# Predicted effects of nanobody swaps against a cyclic nucleotide-binding domain

The target was a cyclic nucleotide-binding domain-containing protein from an Acidobacteriota bacterium. Its binding site poses a mixed chemical problem. Greasy residues such as I18, L22, I86 and V91 lie among acids (E8, E11, E144), a lysine (K111) and stretches of backbone that can hydrogen-bond. A binder must therefore cover nonpolar surface while still satisfying polar groups. Every structure and every binding effect described here was computed, and nothing was measured.

The binder was a nanobody, with residues numbered sequentially along the chain. Each mutant was built on the best design at that point, called the running best.

Target sequence: MQHTITSERLEDRCFRDILLNLVPGLPPAAASSLSCAPELRNYGIGDLIIREGEPSEGIFLLISGIAQTSISKNGLQTKQVSLHQISAPAVLGLAGTMLAQPSTVTISALKAAETAFISRAQFLQVLAQFPQAGLAFSQLIATELAHTYSHLSQLRGSPRMGSASAPAR

Starting binder sequence: QVQLQESGGGLVQPGGSLRLSCAASGDISKFLLAGWYRQSPGKQRELVATIFRSGSTDHVYSVKGRFTISRENAKNAWYLQMNSLKPEDTGVYYCHAKLFQFFQSWGQGTQVTVSS

Predicted complex (target, then binder):
């Protein structure tokens, strides 16, 4: 499926409010700066939003749809191990963007998805201007990591991977 | 694991109203968000409305002014008040919650049918 650049409606006020609700402690001015000129990117079912091993060029605010995270088996892109299903709203690509590291996961659209993309340059500029925003995003990452460890602990009696919740599809 | 159960679906005439309820087995004051999705036959499950921990709400454009999401933390429940119902609102409605960004739960679904 071709992901083409088409004229999309701009809903910048909506993006700011979504960020404020998703990221506890994010200063309103930082949310406004992040939503100032986001690039809208839409994905059909199966399209890749983020590819494992590629440079982290920015974050995606998932506005609608469901995304699927996966990792390659033995580095083969065609053999994927599913990890999480992520329903909108969500922030994708955060860790790799903050670390300036290639993505450690592939994220694909499980259902048709609408996103707002914020470049790494713009993201880092906002974090530099608003240190409280840096703390807020770091806490979001830390919370997700802590939850992942808690989930893994629950799986010790059952060696299964990728199964986290009921039918999010 | 948090379990979610919907109620309040049914058959209603166009222009009518329904109130959906979702009961949760956990403390909903700690959820990142709670919400409602719907799925018409042959279509993707789509977001309808969300209520965040802060109390802020968001509704998709097609239901703004007609549907209102609300929450009662003391009862571990949230609701979707659906007014001015249209045939295109017909579908299975699922309650949904995210405790954290990547940890979520779904209800079993309740049928809403809008027909004359």
């Amino acid at each position: 499926m071709q992901h083409t650049i088409t004229s999309e409606r701009l809903e910048d006020r909506c993006f700011r409010d979504i960020l404020l609700n998703l990221v506890p402690g994010l200063p309103p001015a930082a949310a406004s700066s992040l939503s100032c000129a986001p690039e809208l990117r839409n994905y059909g079912i199966g399209d890749l939003i983020i590819r494992e091993g590629e440079p982290s060029e920015g974050i995606f605010l998932l506005i609608s749809g469901i995304a699927q995270t996966s990792i390659s088996k033995n580095g083969l892109q065609t053999k994927q191990v599913s990890l999480h299903q992520i329903s909108a709203p969500a922030v994708l690509g955060l860790a790799g963007t903050m670390l300036a590291q290639p993505s450690t996961v592939t994220i694909s659209a499980l259902k048709a998805a609408e996103t707002a993309f914020i470049s790494r340059a713009q993201f880092l500029q906002v974090l530099a201007q608003f240190p409280q925003a840096g703390l807020a995003f770091s806490q979001l990452i830390a919370t997700e990591l802590a939850h992942t460890y808690s989930h893994l602990s629950q799986l010790r009696g059952s060696p299964r991977m990728g199964s986290a919740s009921a039918p999010a599809r | 694991q948090v379990q979610l159960q919907e109620s309040g679906g049914g058959l209603v005439q166009p222009g009518g109203s329904l109130r959906l309820s979702c009961a949760a087995s956990g403390d909903i004051s700690k959820f990142l968000l709670a919400g409602w999705y719907r799925q018409s036959p042959g279509k993707q499950r789509e977001l309808v409305a969300t209520i965040f921990r802060s109390g802020s709400t968001d509704h998709v454009y097609s239901v703004k002014g007609r549907f209102t999401i609300s929450r009662e933390n003391a009862k571990n429940a949230w609701y979707l008040q659906m007014n001015s119902l249209k045939p295109e609102d017909t579908g299975v409605y699922y309650c949904h919650a995210k405790l954290f960004q990547f940890f979520q739960s779904w209800g079993q679904g309740t049928q809403v049918t809008v027909s004359s």

## 1. Q101I

Q101 sits in CDR3. Its side chain lay against the target's A90, V91 and E144 and hydrogen-bonded to the backbone of V91, while its own backbone hydrogen-bonded to E144. The swap put a branched, purely nonpolar side chain there.

Carrying Q101->I, the binder was, in relation to the running best, predicted to be severely impaired in binding. The starting design stayed in place. The model gave no dependable placement for I101, so no new contacts can be read. A likely reason is that isoleucine cannot replace the amide's hydrogen bond.

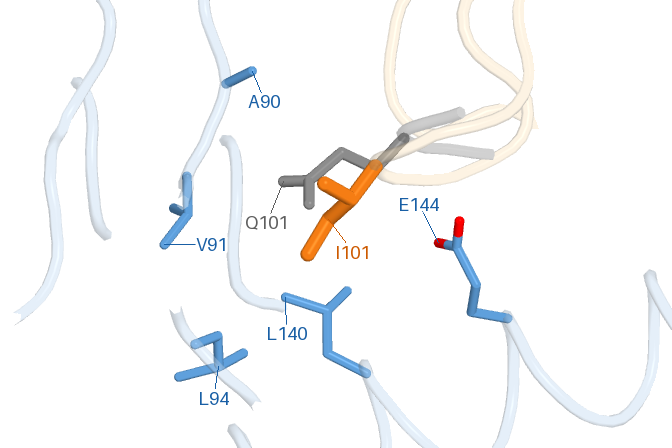
Close-up of Q101->I, with the old side chain in gray, the new one in orange and target residues A90, V91, L94, L140 and E144 in blue. The close-ups each come from a single predicted structure, whose polar contacts are dashed; the text follows the consensus of the predictions, so the two can differ.

## 2. S56D + K98R

This mutant paired a CDR2 swap with a CDR3 swap. S56 hydrogen-bonded to the target's N21. K98 reached the backbone of S87 and P89 through its side chain. S56->D added a negative charge, and K98->R kept a positive one.

It seems from the prediction that S56->D + K98->R, when placed in the running best, was strongly unfavorable to binding, and neither swap was kept. Neither new residue was placed reliably. The result belongs to the pair, and the contacts do not show which swap, if either, was responsible.

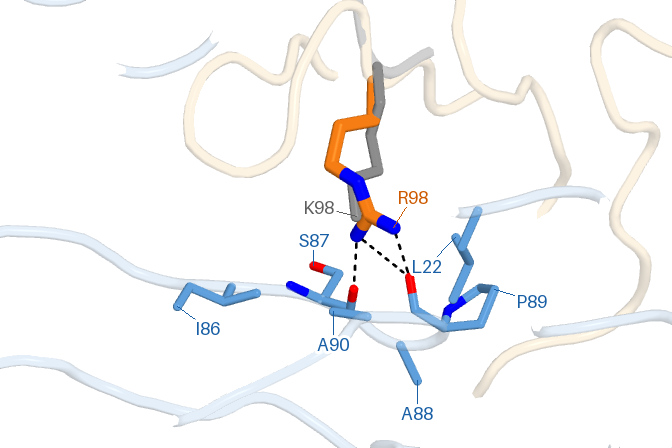
Close-up of K98->R, with target residues L22, I86, S87, A88, P89 and A90.

## 3. D58L

D58, in CDR2, had no steady contact with the target. The swap replaced its charge with a greasy side chain.

The D58->L variant should, by prediction, bind the target more tightly than the running best, and it became the new running best. L58 now rested against C14 and I18 of the target. The binder also shifted, bringing K98 against S87 but costing the S56 hydrogen bond to N21 and the contact between Q101 and E144. The gain probably reflects a nonpolar side chain meeting nonpolar neighbors.

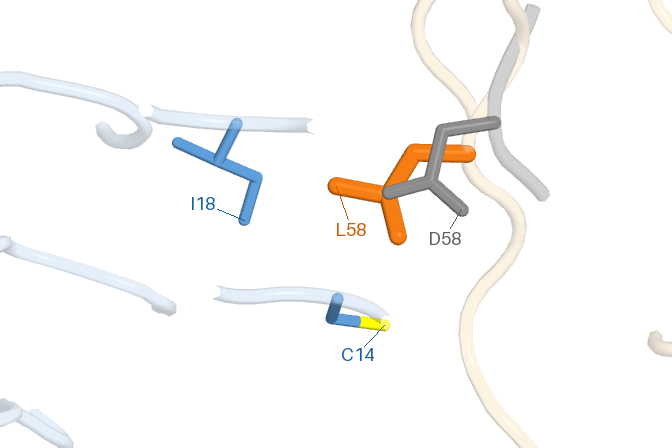
Close-up of D58->L, with target residues C14 and I18.

## 4. S56D

The CDR2 swap from the second mutant was now tried alone, with L58 present. After the shift, S56 made only marginal contact with the target's N21.

Carrying S56->D, the binder was, in relation to the running best, predicted to be about unchanged in binding, and S56 was retained. D56 did hydrogen-bond to N21 and lie against it. That extra contact brought no predicted benefit, perhaps because the added charge had no positive partner among its contacts.

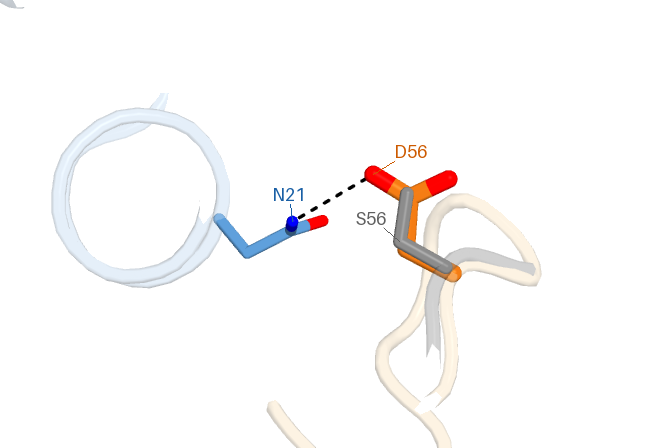
Close-up of S56->D, with target residue N21.

## 5. F102Y

F102, in CDR3, covered the target's I86 and E144, and its backbone hydrogen-bonded to E144. Tyrosine keeps the aromatic ring and adds a hydroxyl.

It seems from the prediction that F102->Y, when placed in the running best, was roughly inconsequential for binding. F102 remained. Y102 still covered I86, kept the backbone hydrogen bond to E144 and gained a side-chain hydrogen bond to the backbone of V91. The preserved ring may account for the similar result.

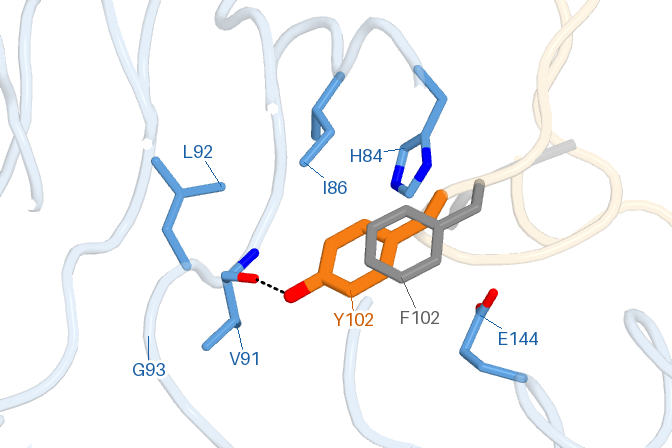
Close-up of F102->Y, with target residues H84, I86, V91, L92, G93 and E144.

## 6. F52L

F52, in CDR2, lay against the target's N21 and P89. Leucine is also greasy, but it has no aromatic ring.

The F52->L variant should, by prediction, bind the target far less tightly than the running best, so F52 was kept. L52 had no trustworthy placement. The result suggests that being nonpolar is not enough here and that the flat aromatic ring matters.

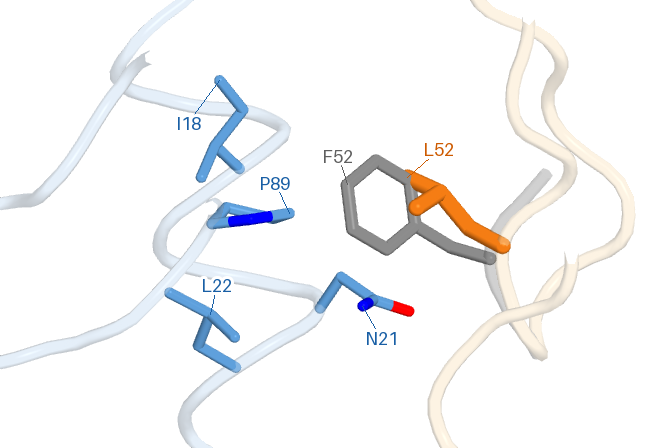
Close-up of F52->L, with target residues I18, N21, L22 and P89.

## 7. L33M

L33, in CDR1, touched the target's P89. Methionine is similarly nonpolar but unbranched and more flexible.

Carrying L33->M, the binder was, in relation to the running best, predicted to be about unchanged in binding, and L33 stayed. M33 made the same contact with P89, as might be expected from two nonpolar side chains of similar size.

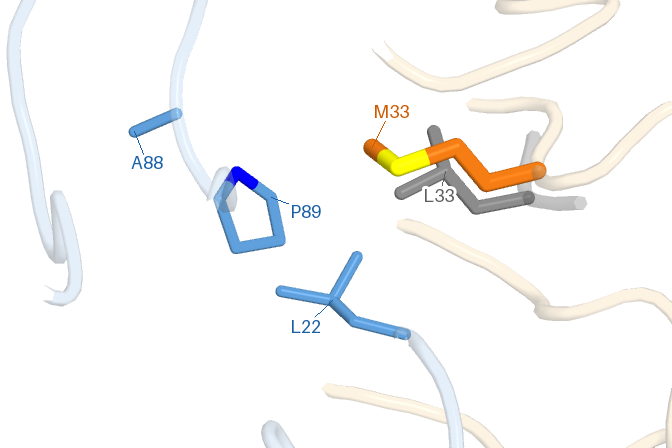
Close-up of L33->M, with target residues L22, A88 and P89.

## 8. F52Q + L58T

Both swaps were in CDR2 and both made the surface more polar. F52 covered the target's N21 and P89, while L58 covered C14 and I18.

It seems from the prediction that F52->Q + L58->T, when placed in the running best, was strongly unfavorable to binding, and the mutant was dropped. Neither new side chain was placed with confidence. Loss of the ring at position 52 is a plausible contributor, given the F52->L result, but the share due to T58 is unknown.

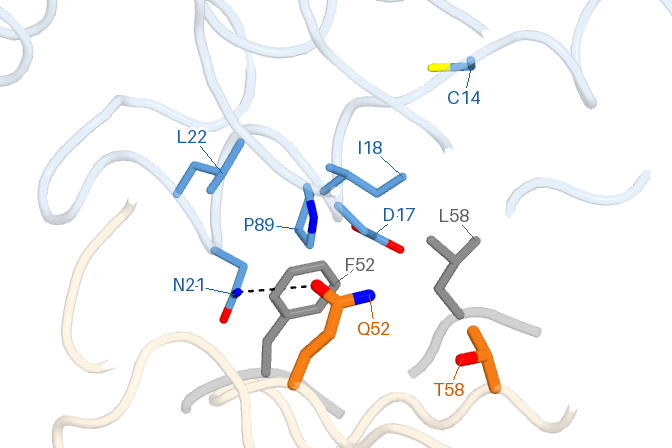
Close-up of F52->Q + L58->T, with target residues C14, D17, I18, N21, L22 and P89.

## 9. L33F + L58F

Here two leucines became larger aromatics, one in CDR1 and one in CDR2. L33 touched the target's P89, and L58 lay against C14 and I18.

The L33->F + L58->F variant should, by prediction, bind the target far less tightly than the running best, which kept both leucines. The model did not settle on a position for either ring. Added bulk may have been the difficulty, but the pair does not reveal at which position.

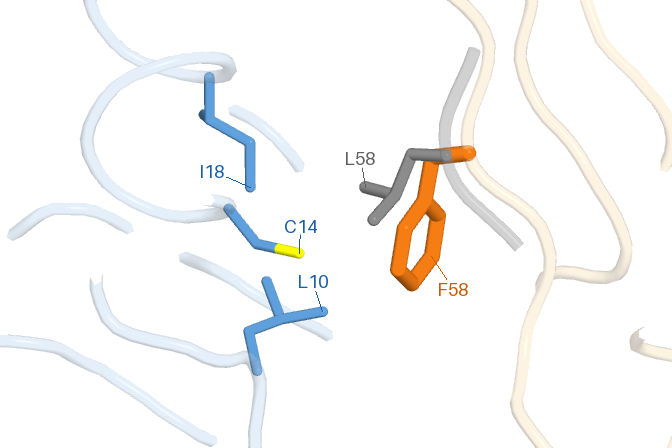
Close-up of L58->F, with target residues L10, C14 and I18.

## 10. Q104K

Q104, in CDR3, hydrogen-bonded through its side chain to the backbone of the target's Q85 and to S87. Lysine is longer and positively charged.

Carrying Q104->K, the binder was, in relation to the running best, predicted to be impaired in binding, and Q104 was retained. K104 kept the hydrogen bond to the Q85 backbone and lay against Q85 and S87, but the one to S87 disappeared. K98 also lost its contact with S87, while Q101 regained E144. One possible reason is repulsion between two lysines reaching the same area.

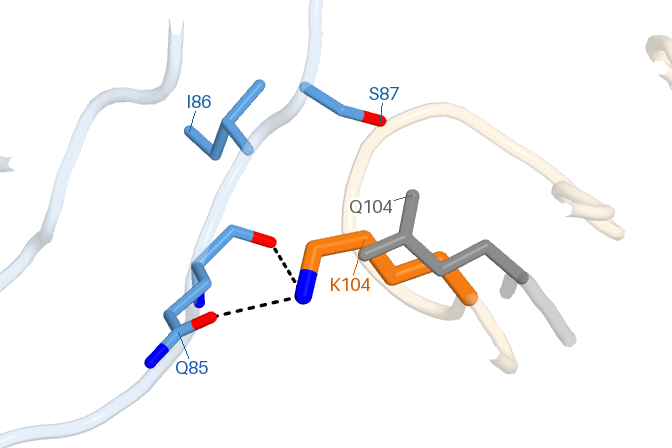
Close-up of Q104->K, with target residues Q85, I86 and S87.

## 11. F100W

F100, in CDR3, lay against the target's T143 and H147. Tryptophan offers a larger aromatic surface.

It seems from the prediction that F100->W, when placed in the running best, was roughly inconsequential for binding, so F100 was kept. W100 touched E144 and H147 instead. Q44 gained contact with A112, but F102 lost its backbone hydrogen bond to E144. Keeping an aromatic group beside H147 may explain the tolerance.

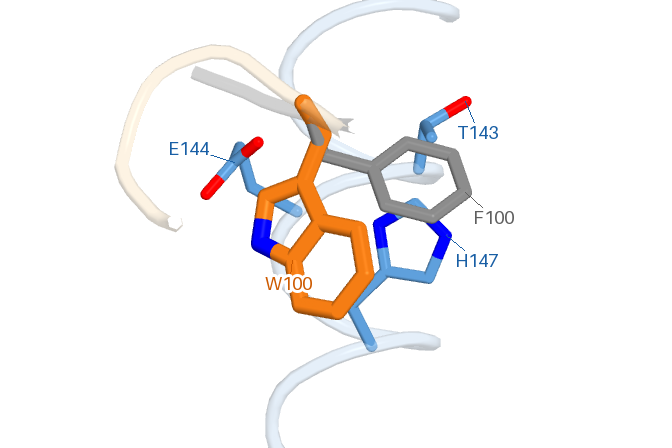
Close-up of F100->W, with target residues T143, E144 and H147.

## 12. R53H + Q104T

R53, in CDR2, made only slight contact with the target's P24. Q104 hydrogen-bonded to the Q85 backbone and to S87. The swaps introduced histidine and a small, polar threonine.

The R53->H + Q104->T variant should, by prediction, bind the target more tightly than the running best, and both swaps were carried forward. H53 had no steady contact. T104 hydrogen-bonded to S87 and to the backbone of Q85 and S87, and its own backbone paired with that of Q85. Y37 gained contacts with G65 and S87, and F52 gained L22, while Q101 drew away from A90 and V91 and K98 from S87. Threonine's small size and hydroxyl suit this polar spot, although the two swaps were not separated.

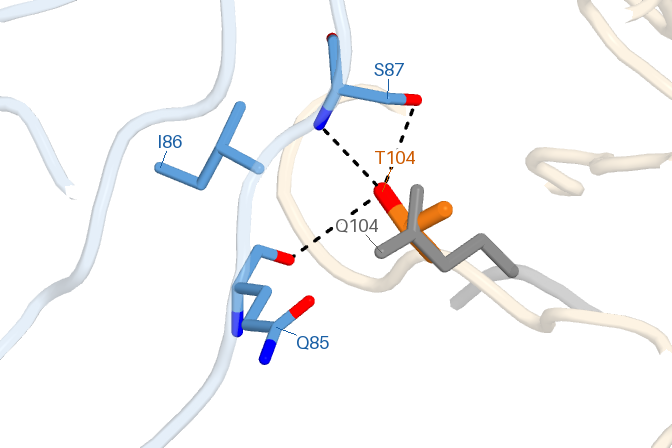
Close-up of Q104->T, with target residues Q85, I86 and S87.

## 13. H59S + F103L

H59, in CDR2, had no steady contact with the target. F103, in CDR3, lay against H84.

Carrying H59->S + F103->L, the binder was, in relation to the running best, predicted to be impaired in binding, and neither swap was adopted. S59 still touched nothing steadily, and L103 lost H84. Hydrogen bonds from Q101 to the L22 backbone and from W106 to Q85 also vanished, though Q101 returned to A90 and V91. Loss of the aromatic contact with H84 is a reasonable suspect, but the pair leaves this unproven.

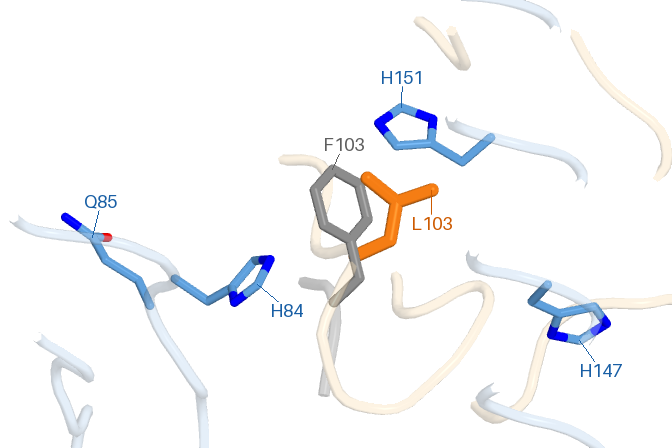
Close-up of F103->L, with target residues H84, Q85, H147 and H151.

## 14. T104G

T104 supplied the hydrogen bonds to Q85 and S87 described above. Glycine removes the side chain altogether.

It seems from the prediction that T104->G, when placed in the running best, was unfavorable to binding, and T104 stayed. G104 had no steady contact, and even the backbone pairing with Q85 was gone. Y37 lost G65 and S87, and F52 lost L22. Without a hydroxyl, glycine cannot make threonine's side-chain hydrogen bonds.

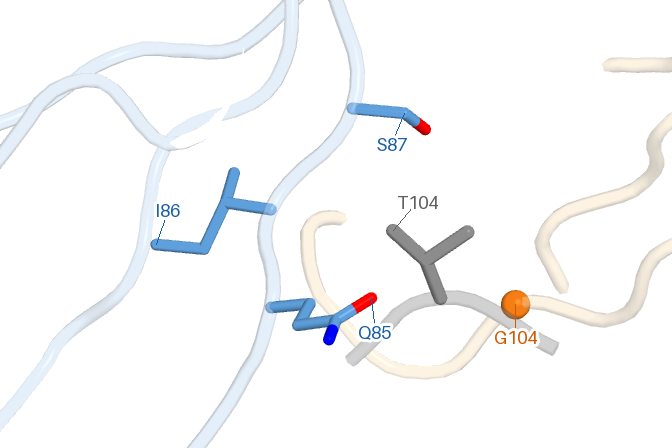
Close-up of T104->G, with target residues Q85, I86 and S87.

## 15. K98R

This CDR3 swap, earlier paired with S56->D, was now tried alone. K98 hydrogen-bonded to the backbone of the target's S87 and P89.

The K98->R variant should, by prediction, bind the target more tightly than the running best, and R98 was carried forward. It made the same backbone hydrogen bonds, while L32 lost L22 and Q101 lost its hydrogen bond to the V91 backbone. The listed contacts therefore do not explain the gain. Arginine's broader charged group, able to form more hydrogen bonds, may help.

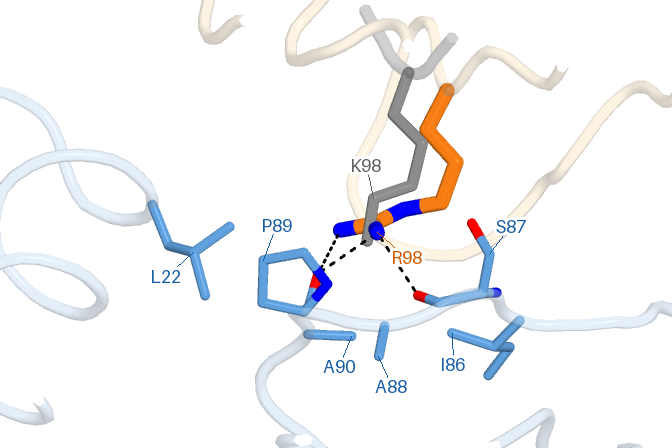
Close-up of K98->R, with target residues L22, I86, S87, A88, P89 and A90.

## 16. L33V + L99E

L33, in CDR1, touched the target's P89. L99, in CDR3, only grazed H147. The swaps brought a smaller nonpolar side chain and a negative charge.

Carrying L33->V + L99->E, the binder was, in relation to the running best, predicted to be improved in binding, and both swaps were kept. V33 made only light contact with L22, A88 and P89, and E99 made none that was steady. L32 regained L22. These contacts explain little of the gain, and the two swaps were not tested apart.

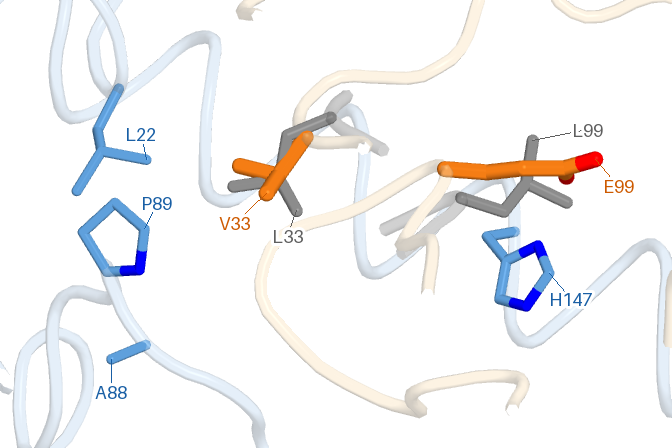
Close-up of L33->V + L99->E, with target residues L22, A88, P89 and H147.

## The final design

The last mutant was the overall best. It carried L33->V, R53->H, D58->L, K98->R, L99->E and Q104->T, and was predicted to bind far better than the starting design.

Final binder sequence: QVQLQESGGGLVQPGGSLRLSCAASGDISKFLVAGWYRQSPGKQRELVATIFHSGSTLHVYSVKGRFTISRENAKNAWYLQMNSLKPEDTGVYYCHAREFQFFTSWGQGTQVTVSS

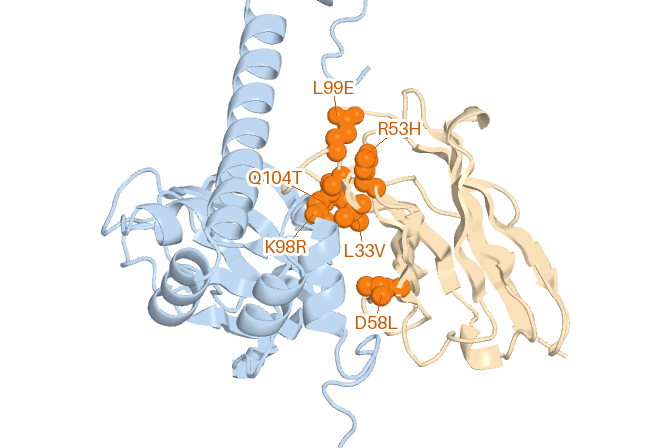
The whole final complex, with the target in pale blue, the binder in pale orange and the side chains that differ from the start as orange spheres.

## What this target wants from a binder

The predictions favor an aromatic ring at position 52, against N21, L22 and P89: leucine alone was far worse, and glutamine failed as part of a pair. Aromatics also suit positions 100 and 102, where F100->W and F102->Y changed little. F103 probably belongs with them, though its swap was tested only alongside H59->S.

At position 58, leucine is favored over aspartate beside C14 and I18. Threonine and phenylalanine appeared there only in failed pairs, so their own effects remain open.

The polar positions need closer matching. Q101 should keep its amide rather than become isoleucine. Position 104 favors a small side chain with a hydroxyl near Q85 and S87, and both lysine and glycine were predicted to be worse than the residue they replaced. Position 98 favors arginine for the backbone of S87 and P89, although its earlier pairing with S56->D, before L58 was present, fared badly.

Position 33 tolerates leucine or methionine. Valine there, like E99 and H53, arrived in a favorable pair, so its own value is uncertain. What to avoid, above all, is giving up the ring at position 52 or the amide at position 101.